The target is a DUF1491 family protein from Pedomonas.

Target sequence: MMLPRLATRVWVSALVRRCNVQGVAATVIRHGYDEAGAVLLLARHRSGECQLFGATQQGIGQQDGGQRAWLALTGREPVSEADAEAIIEKQRRFDPDLWVVELETDTPQDFLDEVVLSQ

Starting nanobody, numbered sequentially along the chain: QVQLVESGGGLVQPGGSLRLSCAASGFTLSDYNMGWFRQDPGKEREFVAALRRGRGTAAYADSVKGRFTISRDNAKNTLYLQMNNPKPEDTAVYYCARARVLIFVPDDLLYDYWGQGTQVTVSS

Folding the sequences together gives this model.
């Protein structure tokens, strides 16, 4: 039996709503493919520095229709806005279906189920 | 268990053509972003092409754009790389790989399963 897959547009909408309820500004800065586009999360810190996260195929729990693990594309430390934008541009060139969602927070982990560090 | 097996390599003349195959088992190939990489001895692995999960949008390294085509056959669970007009600098071991992420990236560190590779030699 195949479980229903949550459309990316719905998942993104729910994230934005969750952030806003908690007083965190969240903005869809690039609208991707509604049904199955990959999501890139840009966390903008108060300092102006950024972190980027990409969803992985693997999660920390059972499939439940929306749980995701996240890869920290910027590593352990925030990077400059220019460095984050360079990574985003590289992703967009290879993936026209990509969503980019910005969160204004120093603690993006509050909104992510699991974060896996890149090398 | 996940397995990727490349085949179809060999000797090819410049200007000719060659098609590489990657038979996948243990997973449905169209559910994952898939890539082709290549490596010369003593050098780092180089991105060649990738095929997006689902809709199958393709991306290519600049060095192969217009000459190589990535594709898949979902019924055979097989990924392909069609190499047209190969050049001596395309000589390498070619690997297929399965991405570990839903985003579409050319970085080999974001791929978690690799085949054993198939040698392509383009005569000079």
């Amino acid at each position: 039996m195949m479980l229903p897959r949550l459309a990316t547009r719905v998942w993104v909408s729910a994230l934005v709503r969750r952030c806003n309820v908690q007083g965190v500004a969240a903005t869809v800065i690039r609208h991707g493919y509604d049904e199955a586009g990959a999501v890139l999360l840009l966390a903008r810190h108060r300092s102006g520095e950024c972190q980027l996260f990409g969803a992985t195929q693997q999660g920390i729990g059972q499939q439940d229709g929306g749980q995701r693990a996240w890869l920290a594309l910027t590593g352990r430390e925030p990077v400059s806005e220019a460095d984050a934008e360079a990574i985003i541009e590289k992703q967009r060139r290879f993936d026209p279906d990509l969503w980019v969602v910005e969160l204004e927070t120093d603690t993006p982990q509050d909104f992510l189920d699991e974060v896996v560090l890149s090398q | 268990q996940v397995q990727l097996v490349e085949s179809g390599g060999g000797l090819v003349q410049p200007g000719g053509s060659l098609r590489l195959s990657c038979a996948a088992s243990g997973f449905t190939l169209s559910d994952y972003n898939m890539g082709w990489f290549r490596q010369d001895p003593g050098k780092e692995r180089e991105f060649v092409a990738a095929l997006r999960r689902g809709r199958g949008t393709a991306a290519y390294a600049d060095s192969v754009k217009g000459r190589f085509t990535i594709s898949r056959d979902n019924a055979k669970n097989t990924l392909y790389l069609q190499m047209n007009n190969p050049k001596p600098e395309d000589t390498a071991v070619y690997y297929c790989a399965r991405a570990r992420v839903l985003i579409f990236v050319p970085d080999d560190l974001l791929y978690d399963y690799w085949g054993q590779g198939t040698q392509v030699t383009v005569s000079s």

All structures and effects on binding here are computed predictions, not measurements.

Where R to N at position 52 is made, the binder's predicted affinity climbs sharply. The starting nanobody has no reliable placement on the target, so R52 offers no contacts to compare. N52, in CDR2, rests against target F94 and hydrogen-bonds to D95, as suits a small amide beside an acidic loop. This design becomes the template.

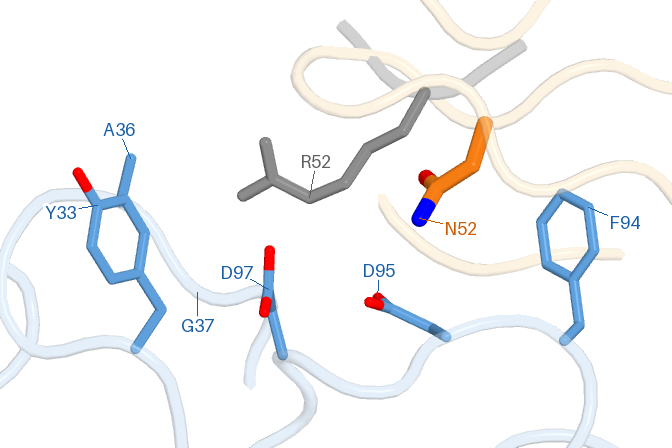
R to N at position 52 near target F94, D95 and D97, with the old side chain gray, the new one orange and target residues blue. Each close-up shows one of several predicted models, with close polar atoms joined by dashes; only those that persist from model to model count as bonds in the text.

The predicted effect of F to L at position 104, in CDR3, is that binding gets neither stronger nor weaker. Both residues touch target F94 and hydrogen-bond through their backbone to Q91, and L adds contact with D95. The binder shifts, and its F47 takes over from A50, N52 and T57 against F94. A ring seems optional at 104. The template stays.

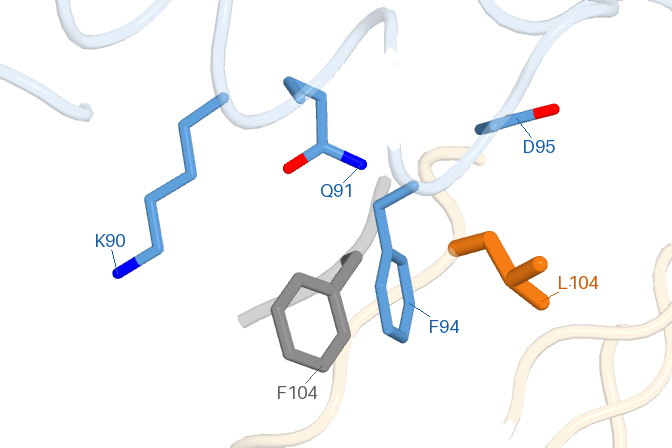
F to L at position 104 beside target Q91, F94 and D95.

Next come Y to W at position 32, I to F at 103, F to L at 104 and V to T at 105. Predicted verdict: gain. W32 in CDR1 lies against target Q57, as Y did. The larger F103 keeps target G54 and L73 and also reaches Q91. L104 adds packing and a backbone hydrogen bond to D95, while T105 grazes Q91 and F94 instead of L71 and L73. The binder shifts again, and no single mutation can take the credit. All four enter the template.

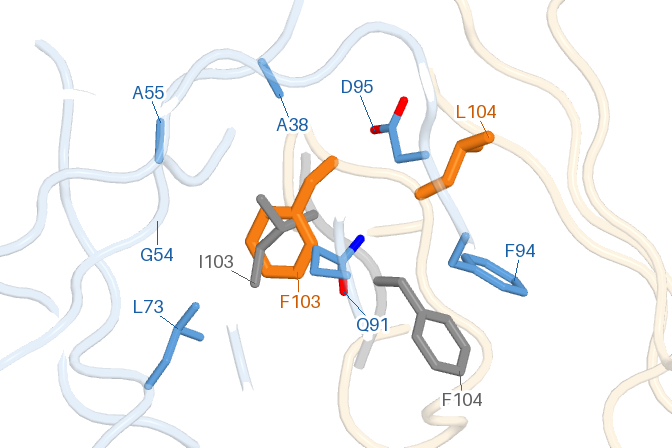
I to F at position 103 and F to L at 104, with target G54, L73, Q91, F94 and D95.

With D to T at position 31, R to Y at 55, F to L at 103 and L to Y at 104, predicted affinity falls steeply. The binder no longer settles into a trustworthy position. In the template, D31 touches target M2 and bonds through its backbone to Q57, and R55 lies on Y33 and forms a salt bridge with D97. Losing that charge pair may matter, but the mutations cannot be separated, and none is kept.

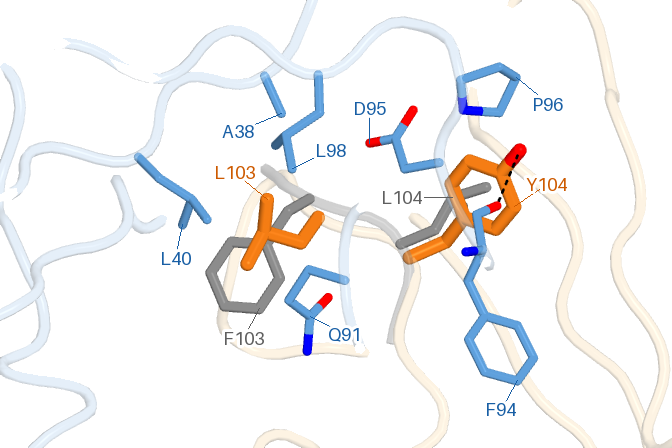
F to L at position 103 and L to Y at 104, near target L40, Q91, F94 and D95.

The effect of N to Y at position 52, R to N at 55, L to A at 104 and Y to P at 113 is that predicted binding gets much weaker. Again the placement is uncertain. R55's charge is gone, A offers less surface to target F94, and P restricts the backbone at a position with no lasting target contact. Any of these, or the bulkier Y52, could be responsible. The template stands.

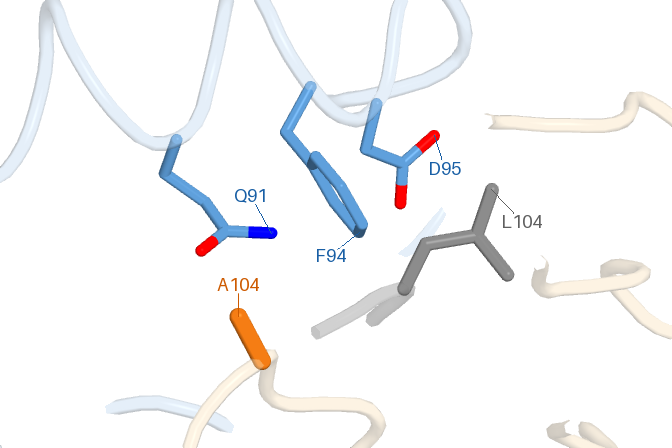
L to A at position 104, overlaid on the earlier design's pose, with target Q91, F94 and D95.

The next design has N to L at position 52 and V to I at 101. Predicted verdict: large loss. N52 only brushes target D95 and D97, and L52 brushes D95 alone. I101 presses on target L71, which V merely grazed, but hydrogen bonds from binder T57 to D97 and from the L104 backbone to Q91 disappear. A greasy side chain beside two carboxylates is a plausible, unisolated cause. Both mutations are dropped.

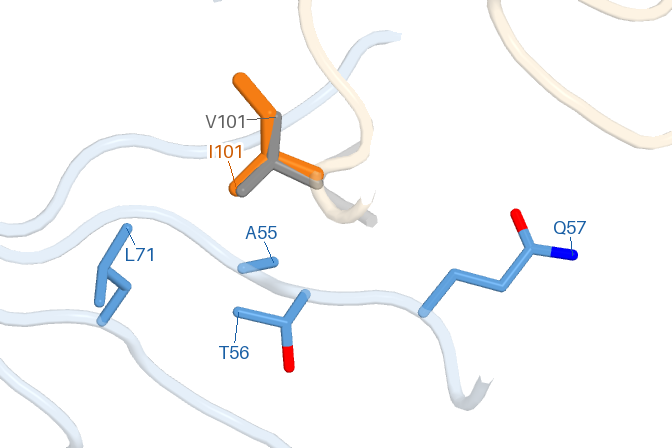
V to I at position 101 among target A55, T56, Q57 and L71.

Where W to Y at position 32 and F to L at 103 are made, modelled affinity is preserved. Y32 still meets target Q57, and L103 still meets G54, L73 and Q91, although binder L104 loses its backbone bond to D95. The smaller side chains apparently cover these surfaces well enough. The template is unchanged.

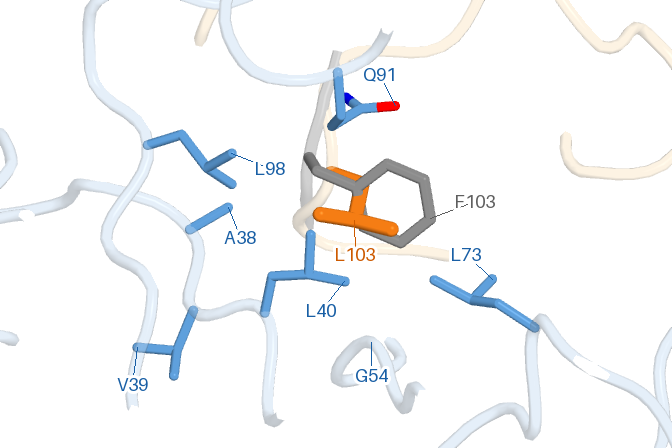
F to L at position 103 near target G54, L73 and Q91.

The expected effect of L to T at position 104 is that binding gets weaker. T keeps the contacts with target D95 but loses the packing on F94 and the backbone bond to Q91. Binder F103 picks up target L40 and L98, without making up the difference. Since F and L both serve at 104, T is probably too short to cover F94. L stays.

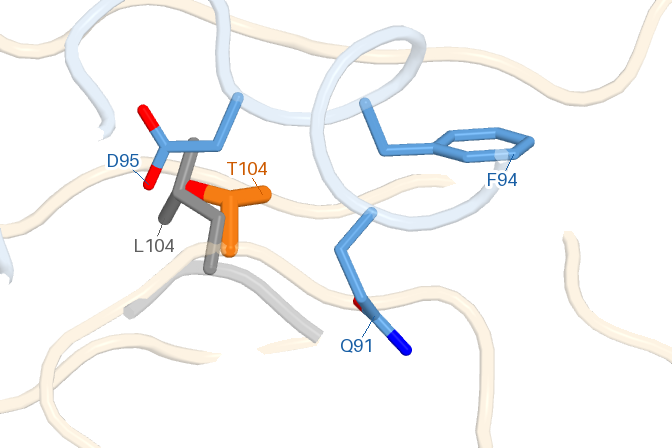
L to T at position 104 beside target Q91, F94 and D95.

Next are W to Y at position 32, N to R at 52, G to D at 56 and L to D at 109. Predicted verdict: neutral. Y32 keeps target Q57, and neither new D makes a lasting contact. R52 forms salt bridges with target D95 and D97, while binder T57 loses its hold on P96 and D97, perhaps an even trade. R52 thus fits in this setting, and the contacts leave the first design's gain unexplained. Nothing is carried forward.

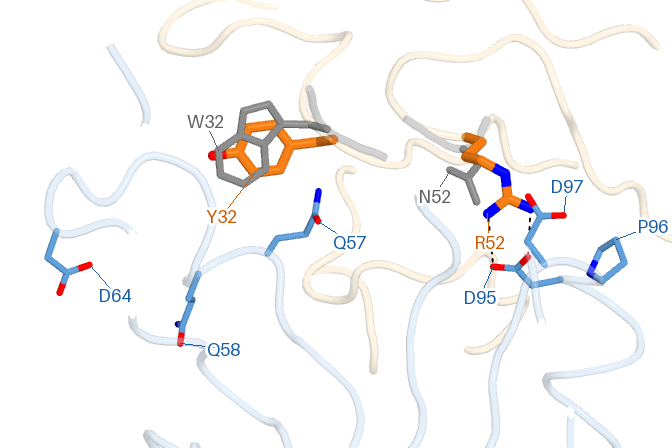
N to R at position 52 and W to Y at 32, with target Q57, D95 and D97.

With Y to F at position 113, predicted affinity holds steady. Neither residue engages the target consistently, so the hydroxyl probably contributes little. The template keeps Y.

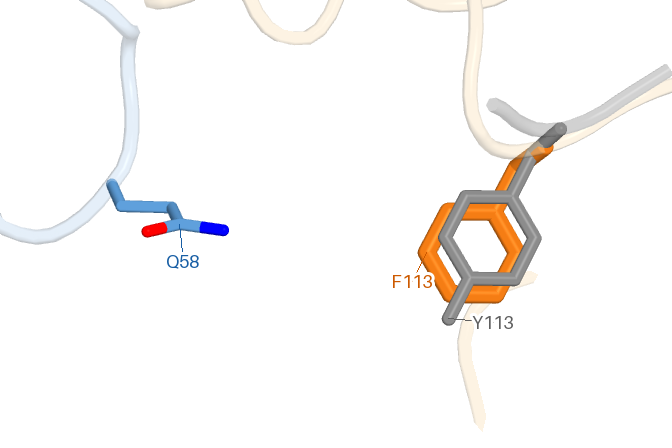
Y to F at position 113, with target Q58.

The effect of V to F at position 101 and L to E at 102 is that predicted binding gets much stronger. F101 packs against target A55, T56 and L71, which V only skimmed. E102 retains L's backbone pairing with A55 and its contact with Q57. It also touches A38, hydrogen-bonds to the V39 backbone and forms a salt bridge with R68, giving its carboxylate both a donor and a countercharge. Elsewhere, the binder's D31 backbone bonds to target R5, and its R53 engages A36 and Q57. The two mutations share the credit and join the template.

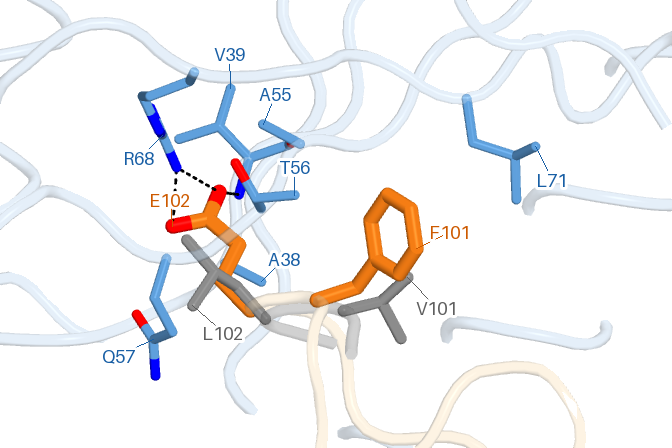
L to E at position 102 and V to F at 101, with target V39, A55, T56, R68 and L71.

The next mutation is E to M at position 102. Predicted verdict: large loss. M keeps the backbone pairing with target A55 and packs against A38, A55, T56 and Q57, but loses the links to V39 and R68. Binder D31 and R100 also lose contacts with R5 and T56. Nonpolar packing appears a poor substitute for the carboxylate, so E stays.

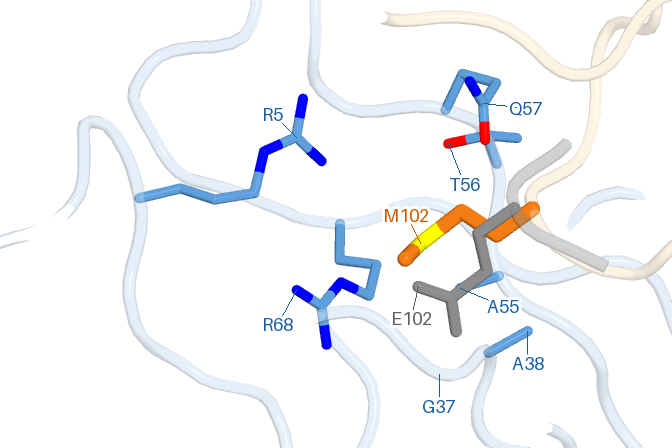
E to M at position 102 near target A38, A55, Q57 and R68.

Where F to Y at position 103 and L to Q at 104 are made, predicted affinity drops sharply. Both positions keep their partners, and Y103 adds target L40, though binder R53 loses its bond to Q57 and R100 leaves T56. The contacts explain little. Burying polar groups against target L73 and F94 may be costly, but neither mutation is isolated. Both are set aside.

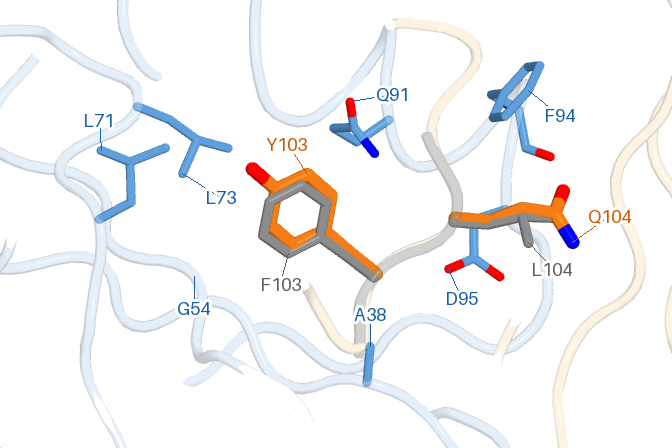
F to Y at position 103 and L to Q at 104, with target L73, Q91, F94 and D95.

The effect of E to L at position 102 is that computed binding gets far weaker. Like M, L preserves the backbone pairing with target A55 but cannot bond to V39 or R68. Because F101 is still present, this reversion shows that E102 matters in its own right in the model. The template keeps it.

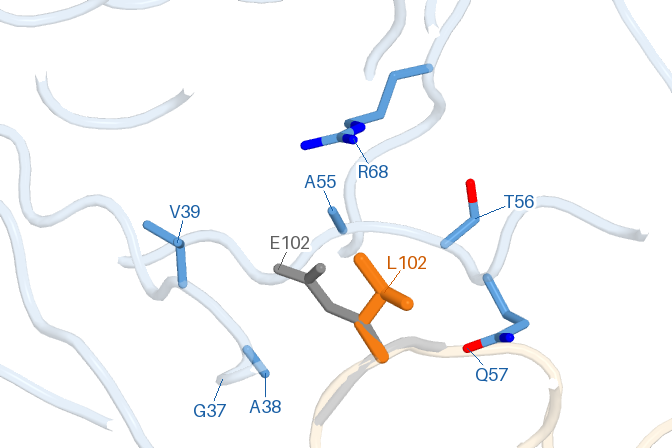
E to L at position 102 near target V39, A55 and R68.

The next design has R to L at position 100, in CDR3. Predicted verdict: neutral. Both residues lie against target T56 and pair backbone to backbone with Q57, which suggests the charge is dispensable. R stays.

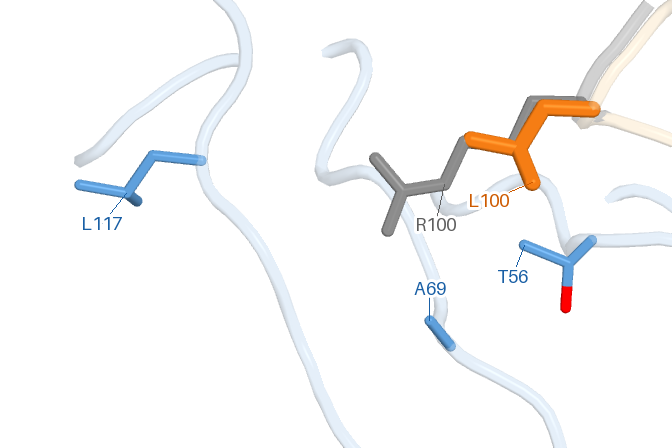
R to L at position 100 near target T56, A69 and L117.

The best design is the template carrying W32, N52, F101, E102, F103, L104 and T105. It has a confidently modelled interface and is predicted to bind far better than the start.

Final sequence: QVQLVESGGGLVQPGGSLRLSCAASGFTLSDWNMGWFRQDPGKEREFVAALNRGRGTAAYADSVKGRFTISRDNAKNTLYLQMNNPKPEDTAVYYCARARFEFLTPDDLLYDYWGQGTQVTVSS

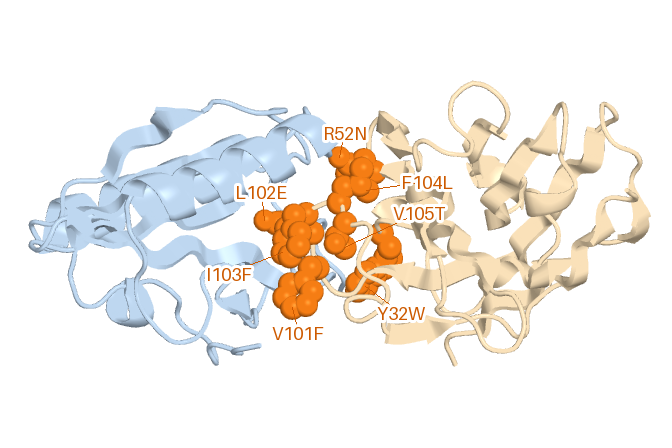
The final complex, target pale blue and binder pale orange, with side chains that differ from the start as orange spheres.

The predictions favor a CDR3 whose backbone pairs with target A55 and Q57 through binder positions 102 and 100. The clearest side-chain preference is E at 102, reaching target R68 and the V39 backbone. Around it they favor hydrophobic residues: F at 101 against L71, F or L at 103 against L73, and L or F at 104 against F94, which binder F47 also covers. In CDR2, polar or basic residues suit the target's D95 and D97, with N or R at 52 and R at 55, though R55 is never tested alone. Binder positions 32, 100 and 113 tolerate the substitutions tried. The predictions argue against M or L at 102 and T at 104 and, less certainly, against polar groups at 103 and 104 together, L or Y at 52, and removing the charge at 55.